A binder for this site on the plasmid maintenance system killer protein of an unclassified Aureimonas faces a mixed chemical problem. The surface is largely helical, and its small alanines lie among asparagines, aromatic rings and charged groups, so nonpolar patches must be covered without stranding polar atoms. All structures and outcomes described here reflect a computational model's picture of the interface and are not laboratory measurements.

The target sequence is: MDIASIRHKALQDFAQTGRSKGLPGNLVGRLRNMLAYLNAIVTTEELKLPPNFGAHQLGGDRAGIWSLTLTKNWRMTFCINEALEIEDLDLEDYH

The starting nanobody is: DVQLQASGGGSVQAGGSLRLSCVASQNLSDFSSVGWYRQVPGSQRERVALIWRTIIFYAGSVEGRFTISRDNAKNSIYLQMNNLKPEDSAVYYCRAQTLLYYWGQGTQVTVSS

Predicted starting complex, target first:
């Protein structure tokens, strides 16, 4: 699934260059695997296949936004557009 | 620098079998995903089979006929293609992913009716 935009600057640099500066060091391996997965999938239903991702859509004012669990305190969030592209990929601290 | 060398393509009659191989220049455990893609002229490259960690994906058109596997000791990724159909004719590419995508050279598969 194509990643059309990334909101988090350090995550954008990481995805484009492999440089992990500005990212929590304990997340780098998980981010690498999760980014590889998002790029490799073709359908929205495949988001739910990894058992540890906790893939779900948010509600309320954030309805339709997808959330994946990186750790207890960190989430990766994004939208999927009508062309099945990932948009506004972001890294959120839930502490 | 990651290099992938794909081989095993060729010409077969419909109903036949081929096994594609792809040798990586480093340990397969270094990759988040490894897989096979194919492309016919005038079409976009499509995912045929993928291993992401322990999860395996197949395109619906090849499910039950193709098997992806890997041998970490040989740094090799395989695609066993059984009961081949003319629609399977394409250039097949192996791909490995860390942070970047690494593509092998294509190997041609031609299935005669």
């Amino acid at each position: 699934m194509d990643i059309a935009s990334i909101r988090h600057k350090a995550l954008q640099d990481f995805a484009q260059t492999g440089r992990s500066k500005g990212l929590p060091g304990n997340l780098v391996g998980r981010l690498r695997n999760m980014l590889a997965y998002l790029n490799a999938i073709v359908t929205t239903e495949e988001l739910k296949l990894p058992p540890n991702f906790g893939a779900h859509q948010l509600g309320g004012d954030r309805a339709g936004i997808w959330s994946l669990t990186l750790t207890k305190n960190w989430r990766m969030t994004f939208c999927i557009n009508e062309a099945l592209e990932i948009e506004d990929l972001d890294l959120e601290d839930y502490h | 620098d990651v290099q992938l060398q794909a081989s095993g393509g060729g010409s077969v009659q419909a109903g036949g079998s081929l096994r594609l191989s792809c040798v990586a220049s480093q340990n397969l455990s270094d990759f988040s995903s490894v897989g096979w893609y194919r492309q016919v002229p005038g079409s976009q490259r499509e995912r045929v089979a993928l291993i992401w960690r322990t999860i395996i994906f197949y395109a619906g058109s090849v499910e039950g006929r193709f098997t992806i596997s890997r041998d970490n000791a040989k740094n090799s990724i395989y695609l066993q293609m059984n009961n081949l159909k003319p629609e399977d004719s394409a250039v097949y590419y192996c791909r490995a992913q860390t942070l970047l995508y690494y593509w092998g050279q294509g190997t041609q598969v031609t299935v005669s009716s």

Residues are numbered sequentially along each chain, without an antibody numbering scheme. Each step is compared with the reference, the best design up to that point.

The first step puts methionine in place of Phe57 in CDR2, for a large predicted gain. Both side chains lie against target Tyr37, Glu46 and Leu49, and binder Ile55 now reaches that leucine too. Since the partners of position 57 are unchanged, the flexible thioether may simply fit among them better than a rigid ring. Met57 is kept.

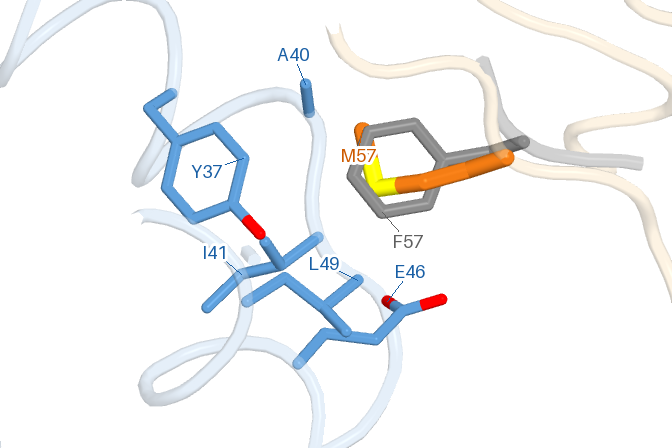
Methionine in place of Phe57, with the old side chain gray, the new one orange and target residues, including Tyr37, Glu46 and Leu49, blue. Each close-up shows one of several predicted models, with close polar atoms joined by dashes; the description keeps to bonds found in a majority of the models.

With glutamine in place of Ser32 in CDR1 and leucine in place of Trp52 in CDR2, predicted binding is greatly reduced. In the reference, both residues hydrogen-bond to target Asn33, and the indole also covers target Ala36, Tyr37, Pro50 and Phe53. The variant cannot be placed reliably and is discarded. Loss of the broad ring and its NH donor is a plausible cause.

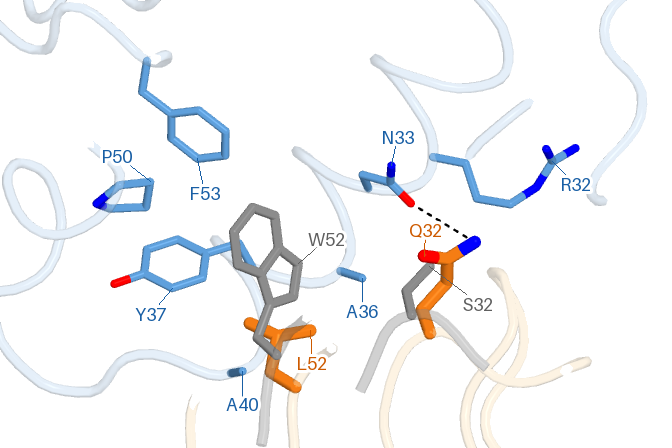
Leucine in place of Trp52 and glutamine in place of Ser32, near target Asn33, Tyr37 and Phe53.

Glutamine in place of Ser32, now with asparagine in place of Arg53 in CDR2, gives a better predicted binder. Position 32 trades its hydrogen bond to target Asn33 for packing against target Arg32 and Ala36, while position 53 largely withdraws from that asparagine. Both substitutions are retained, and the result points to Leu52 as the likely liability in the preceding step.

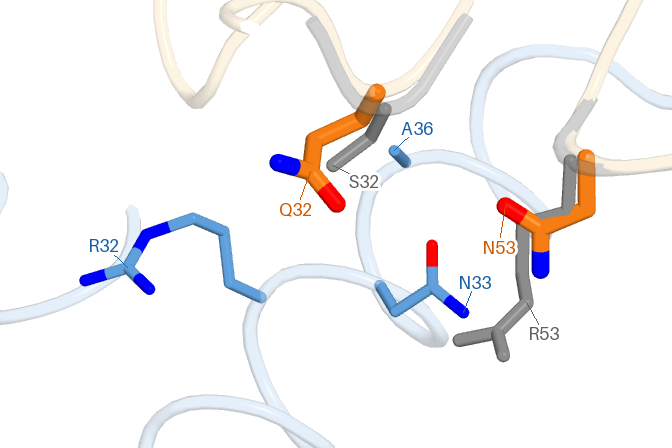
Glutamine in place of Ser32 and asparagine in place of Arg53, beside target Arg32, Asn33 and Ala36.

In CDR3, alanine in place of Gln97 and glycine in place of Tyr101 improve predicted binding. Packing on target Ala36 and Asn39 fades at these positions, and the tyrosine's hydrogen bond disappears. However, binder Ser33 and framework Tyr37 gain hydrogen bonds to the target backbone at Ala36 and Ala40 respectively, the latter replacing one from binder Arg47. Smaller side chains may let the nanobody settle against the helix. Both enter the reference.

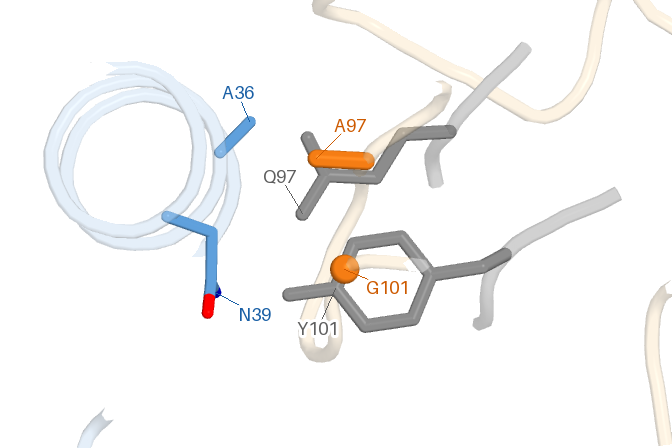
Alanine in place of Gln97 and glycine in place of Tyr101, beside target Ala36 and Asn39.

Threonine in place of Ser33 in CDR1 and valine in place of Leu99 in CDR3 produce a predicted loss. Both preserve the earlier contacts, adding target Ala40 and Leu35 respectively, while binder Arg47 stops packing against target Glu46. These contacts do not readily explain the result, and the reference stands.

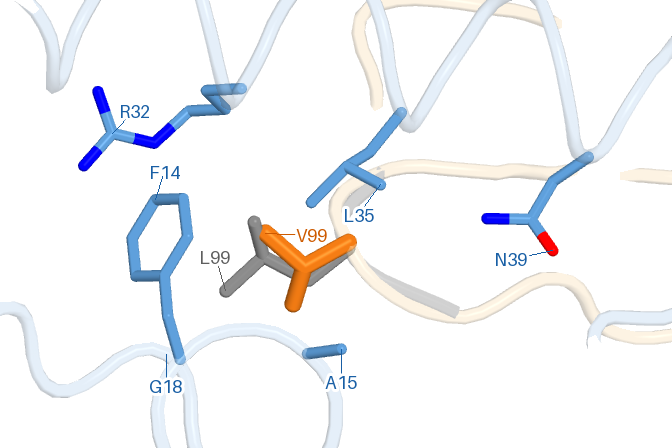
Valine in place of Leu99, among target Phe14, Ala15, Arg32 and Leu35.

For isoleucine in place of Arg95 and serine in place of Thr98, both in CDR3, the predicted effect is positive. The arginine's salt bridge to target Asp2 and hydrogen bond to the target Asn39 backbone give way to nonpolar contact with target Ala40. Ser98 keeps the main-chain bond to target Ala36 and adds one to Asn39. Binder Ala97 also gains packing, and binder Tyr37 bonds to target Glu46. A closer fit may outweigh the lost charge pair, and the two substitutions are carried forward together.

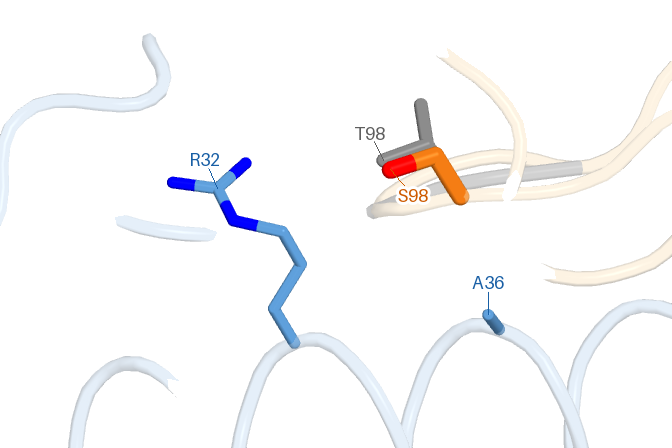
Serine in place of Thr98, near target Arg32 and Ala36.

A design with isoleucine in place of Ser33 and tyrosine in place of Leu50 in CDR2 is predicted to bind far worse. Isoleucine touches more of the helix but cannot make the serine's hydrogen bond to target Ala36. Tyr50 gains a hydrogen bond to target Tyr37 while leaving Ala40. Added bulk and the missing hydroxyl may both contribute, and neither substitution is kept.

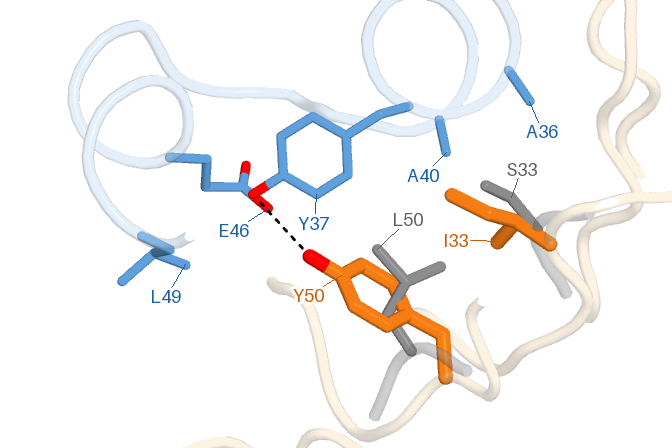
Isoleucine in place of Ser33 and tyrosine in place of Leu50, near target Ala36, Tyr37 and Ala40.

Aspartate in place of Gln32 with glutamine in place of Met57 makes a poorer predicted binder. Despite its complementary charge, the aspartate loses contact with target Arg32. Gln57 only grazes target Tyr37 and Leu49, which probably suit a thioether better than a polar amide. The pair is dropped.

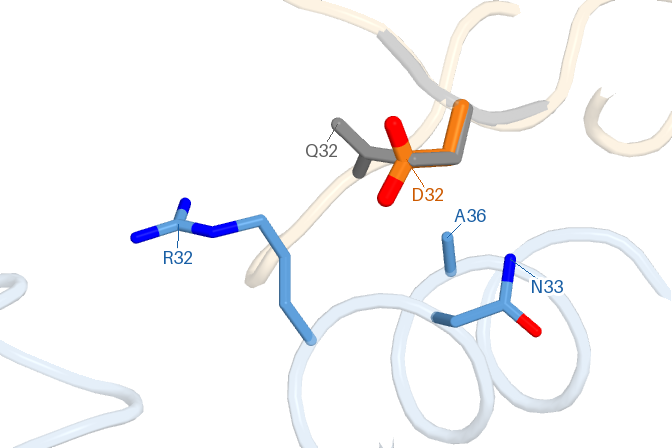
Aspartate in place of Gln32, beside target Arg32, Asn33 and Ala36.

With glycine in place of Ser98 and isoleucine in place of Leu100 in CDR3, predicted binding is essentially unchanged. Position 98 bonds to target Ala36 and Asn39 through its main chain, which glycine preserves, and either residue at 100 merely brushes target Ala15 and Asn39. The reference stays as it is.

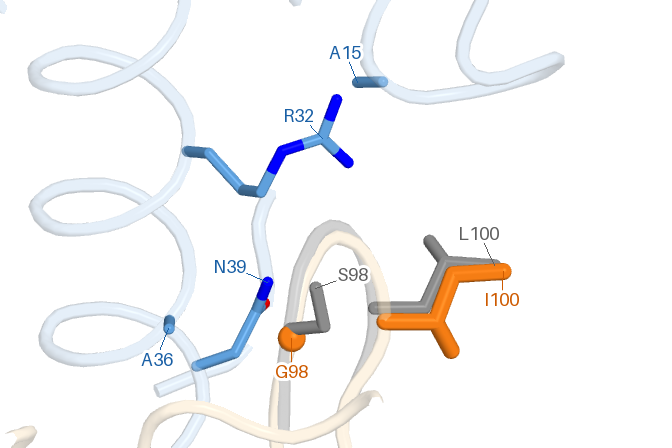
Glycine in place of Ser98 and isoleucine in place of Leu100, near target Ala15, Ala36 and Asn39.

Asparagine in place of Ser33 and threonine in place of Ser98 bring a large predicted loss and are set aside. Both serines hydrogen-bond to target Ala36 in the reference, but the variant yields no dependable arrangement for comparison. Because earlier references accommodate Thr98, suspicion falls mainly on the larger residue at 33.

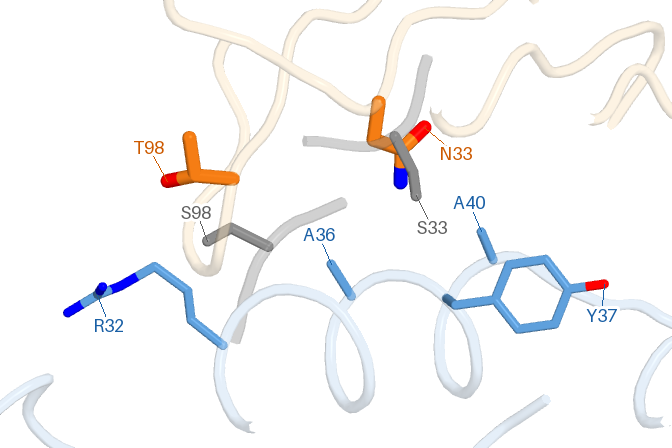
Asparagine in place of Ser33 and threonine in place of Ser98, near target Ala36, Tyr37 and Ala40.

Asparagine in place of Leu99, tested alone, has a neutral predicted effect. Leucine rests against target Phe14, Ala15 and Arg32, whereas asparagine hydrogen-bonds to the backbone of the first two, and both keep a main-chain bond to target Asn39. New polar bonds appear to offset lost packing. Leu99 remains in the reference.

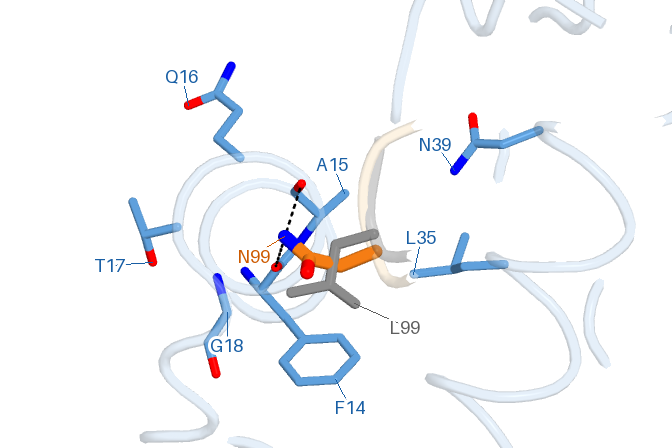
Asparagine in place of Leu99, beside target Phe14, Ala15 and Asn39.

Leucine in place of Met57 and aspartate in place of Ala97 reduce predicted binding. The nanobody shifts, moving position 57 from target Tyr37 and Leu49 to Ala40 and Glu46, and binder Ser33 and Tyr37 lose their bonds to the target backbone. Asp97 scarcely meets the helix, perhaps because a carboxylate is costly to bury where a methyl group fits. Neither is adopted.

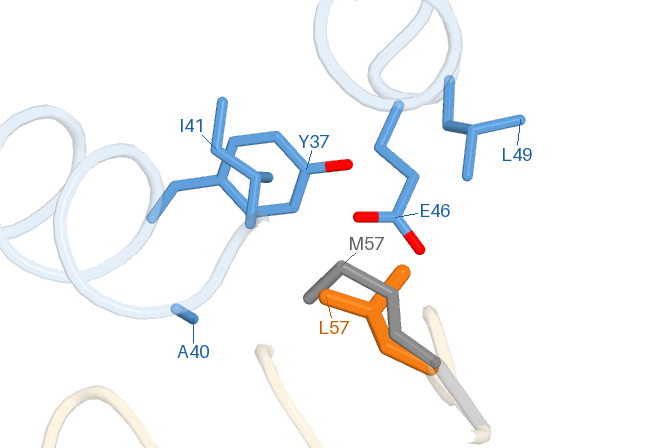
Leucine in place of Met57, with the old binder laid onto the new pose, near target Tyr37, Ala40, Glu46 and Leu49.

Tyrosine in place of Leu50, paired with threonine in place of Gly101, has a strongly negative predicted effect. Position 50 retains target Ala40 but loses Tyr37, and Thr101 finds no stable partner. The binder again moves and breaks the same two backbone bonds. Tyr50 is common to two large predicted losses, suggesting crowding, although it is not tested alone. The reference holds.

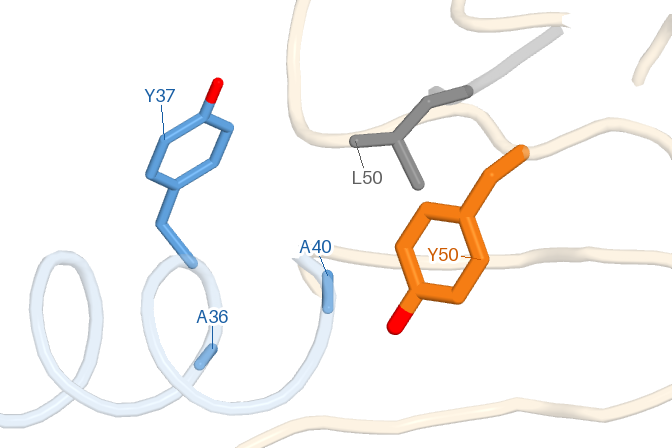
Tyrosine in place of Leu50, beside target Ala36, Tyr37 and Ala40.

Phenylalanine in place of Trp52 and glycine in place of Ala97 give a much poorer predicted binder, which is discarded. The smaller ring still meets target Asn33, Tyr37 and Phe53, but loses Pro50 and the bond to the Asn33 backbone. Glycine gives up the alanine's contacts with target Ala36, Asn39 and Ala40. Either change could underlie the accompanying shift in pose.

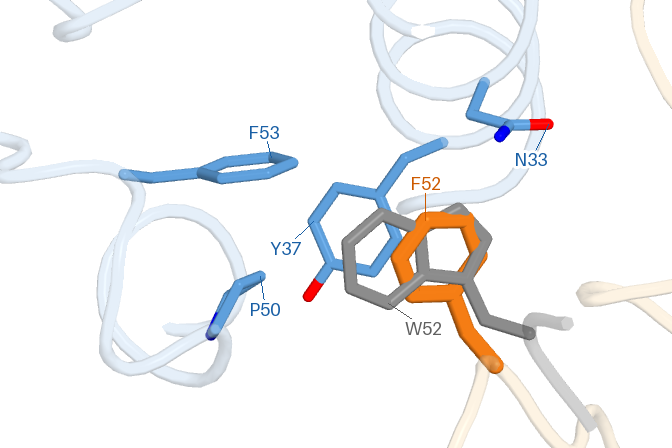
Phenylalanine in place of Trp52, among target Asn33, Tyr37, Pro50 and Phe53.

When glycine in place of Ala97 is combined with proline in place of Gly101, predicted binding falls steeply. Neither residue holds a steady target contact, and the displaced binder loses its Gln32 packing and Ser33 hydrogen bond. With Trp52 intact, this supports a role for the methyl group of binder Ala97, though proline may also distort the loop. Both are rejected.

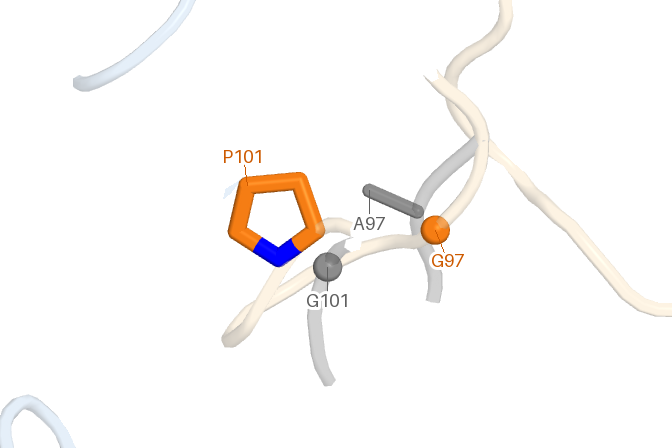
Glycine in place of Ala97 and proline in place of Gly101, with the old binder laid onto the new pose and no target residue close enough to draw.

Valine in place of both Leu50 and Leu99 leads to a large predicted loss. Val99 keeps the leucine's partners and adds target Leu35, but Val50 no longer reaches target Tyr37 or Ala40. A gap at position 50 is a reasonable explanation, although Val99 also appears in an earlier predicted loss. Both leucines stay.

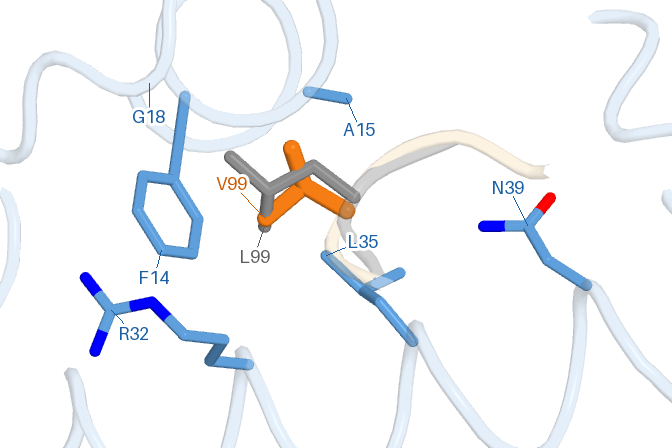
Valine in place of Leu99, near target Phe14, Arg32, Leu35 and Asn39.

Leucine in place of Met57 with lysine in place of Gly101 leaves predicted binding about the same. Leu57 holds target Leu49 but loses Tyr37, while lysine forms a salt bridge with target Asp2 that glycine cannot make. The charge pair may compensate for packing lost at binder positions 57 and 97. The reference is unchanged.

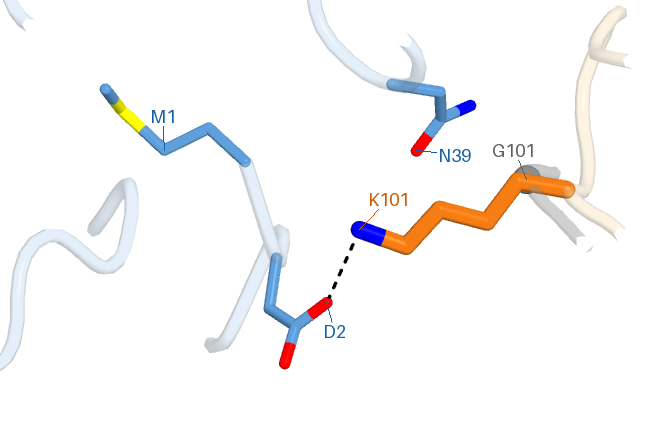
Lysine in place of Gly101, beside target Met1, Asp2 and Asn39.

The best design overall carries Gln32, Asn53, Met57, Ile95, Ala97, Ser98 and Gly101. Its interface is modelled with confidence, and it is predicted to bind far better than the starting nanobody.

Its sequence is: DVQLQASGGGSVQAGGSLRLSCVASQNLSDFQSVGWYRQVPGSQRERVALIWNTIIMYAGSVEGRFTISRDNAKNSIYLQMNNLKPEDSAVYYCIAASLLGYWGQGTQVTVSS

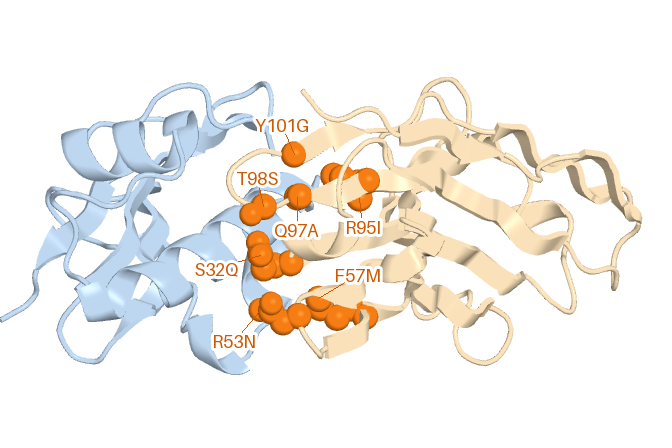
The whole final complex, with the target pale blue, the binder pale orange and side chains that differ from the start as orange spheres.

The predictions favor a binder that lies close along the target helix from Arg32 to Ala40 and hydrogen-bonds to its backbone through binder Ser33, Tyr37, Trp52 and the main chain at 98. Around these anchors they favor nonpolar side chains of matched size: leucine at 50, isoleucine at 95, alanine at 97 and methionine at 57, the only substitution whose predicted gain is isolated. Glutamine suits position 32, while positions 98 to 101 tolerate some variety, including asparagine at 99. On the evidence of paired substitutions, the changes to avoid are enlarging Ser33, shrinking Trp52, making Leu50 bulkier or shorter, placing a polar amide at 57, and removing the methyl group of Ala97 or adding a carboxylate to it.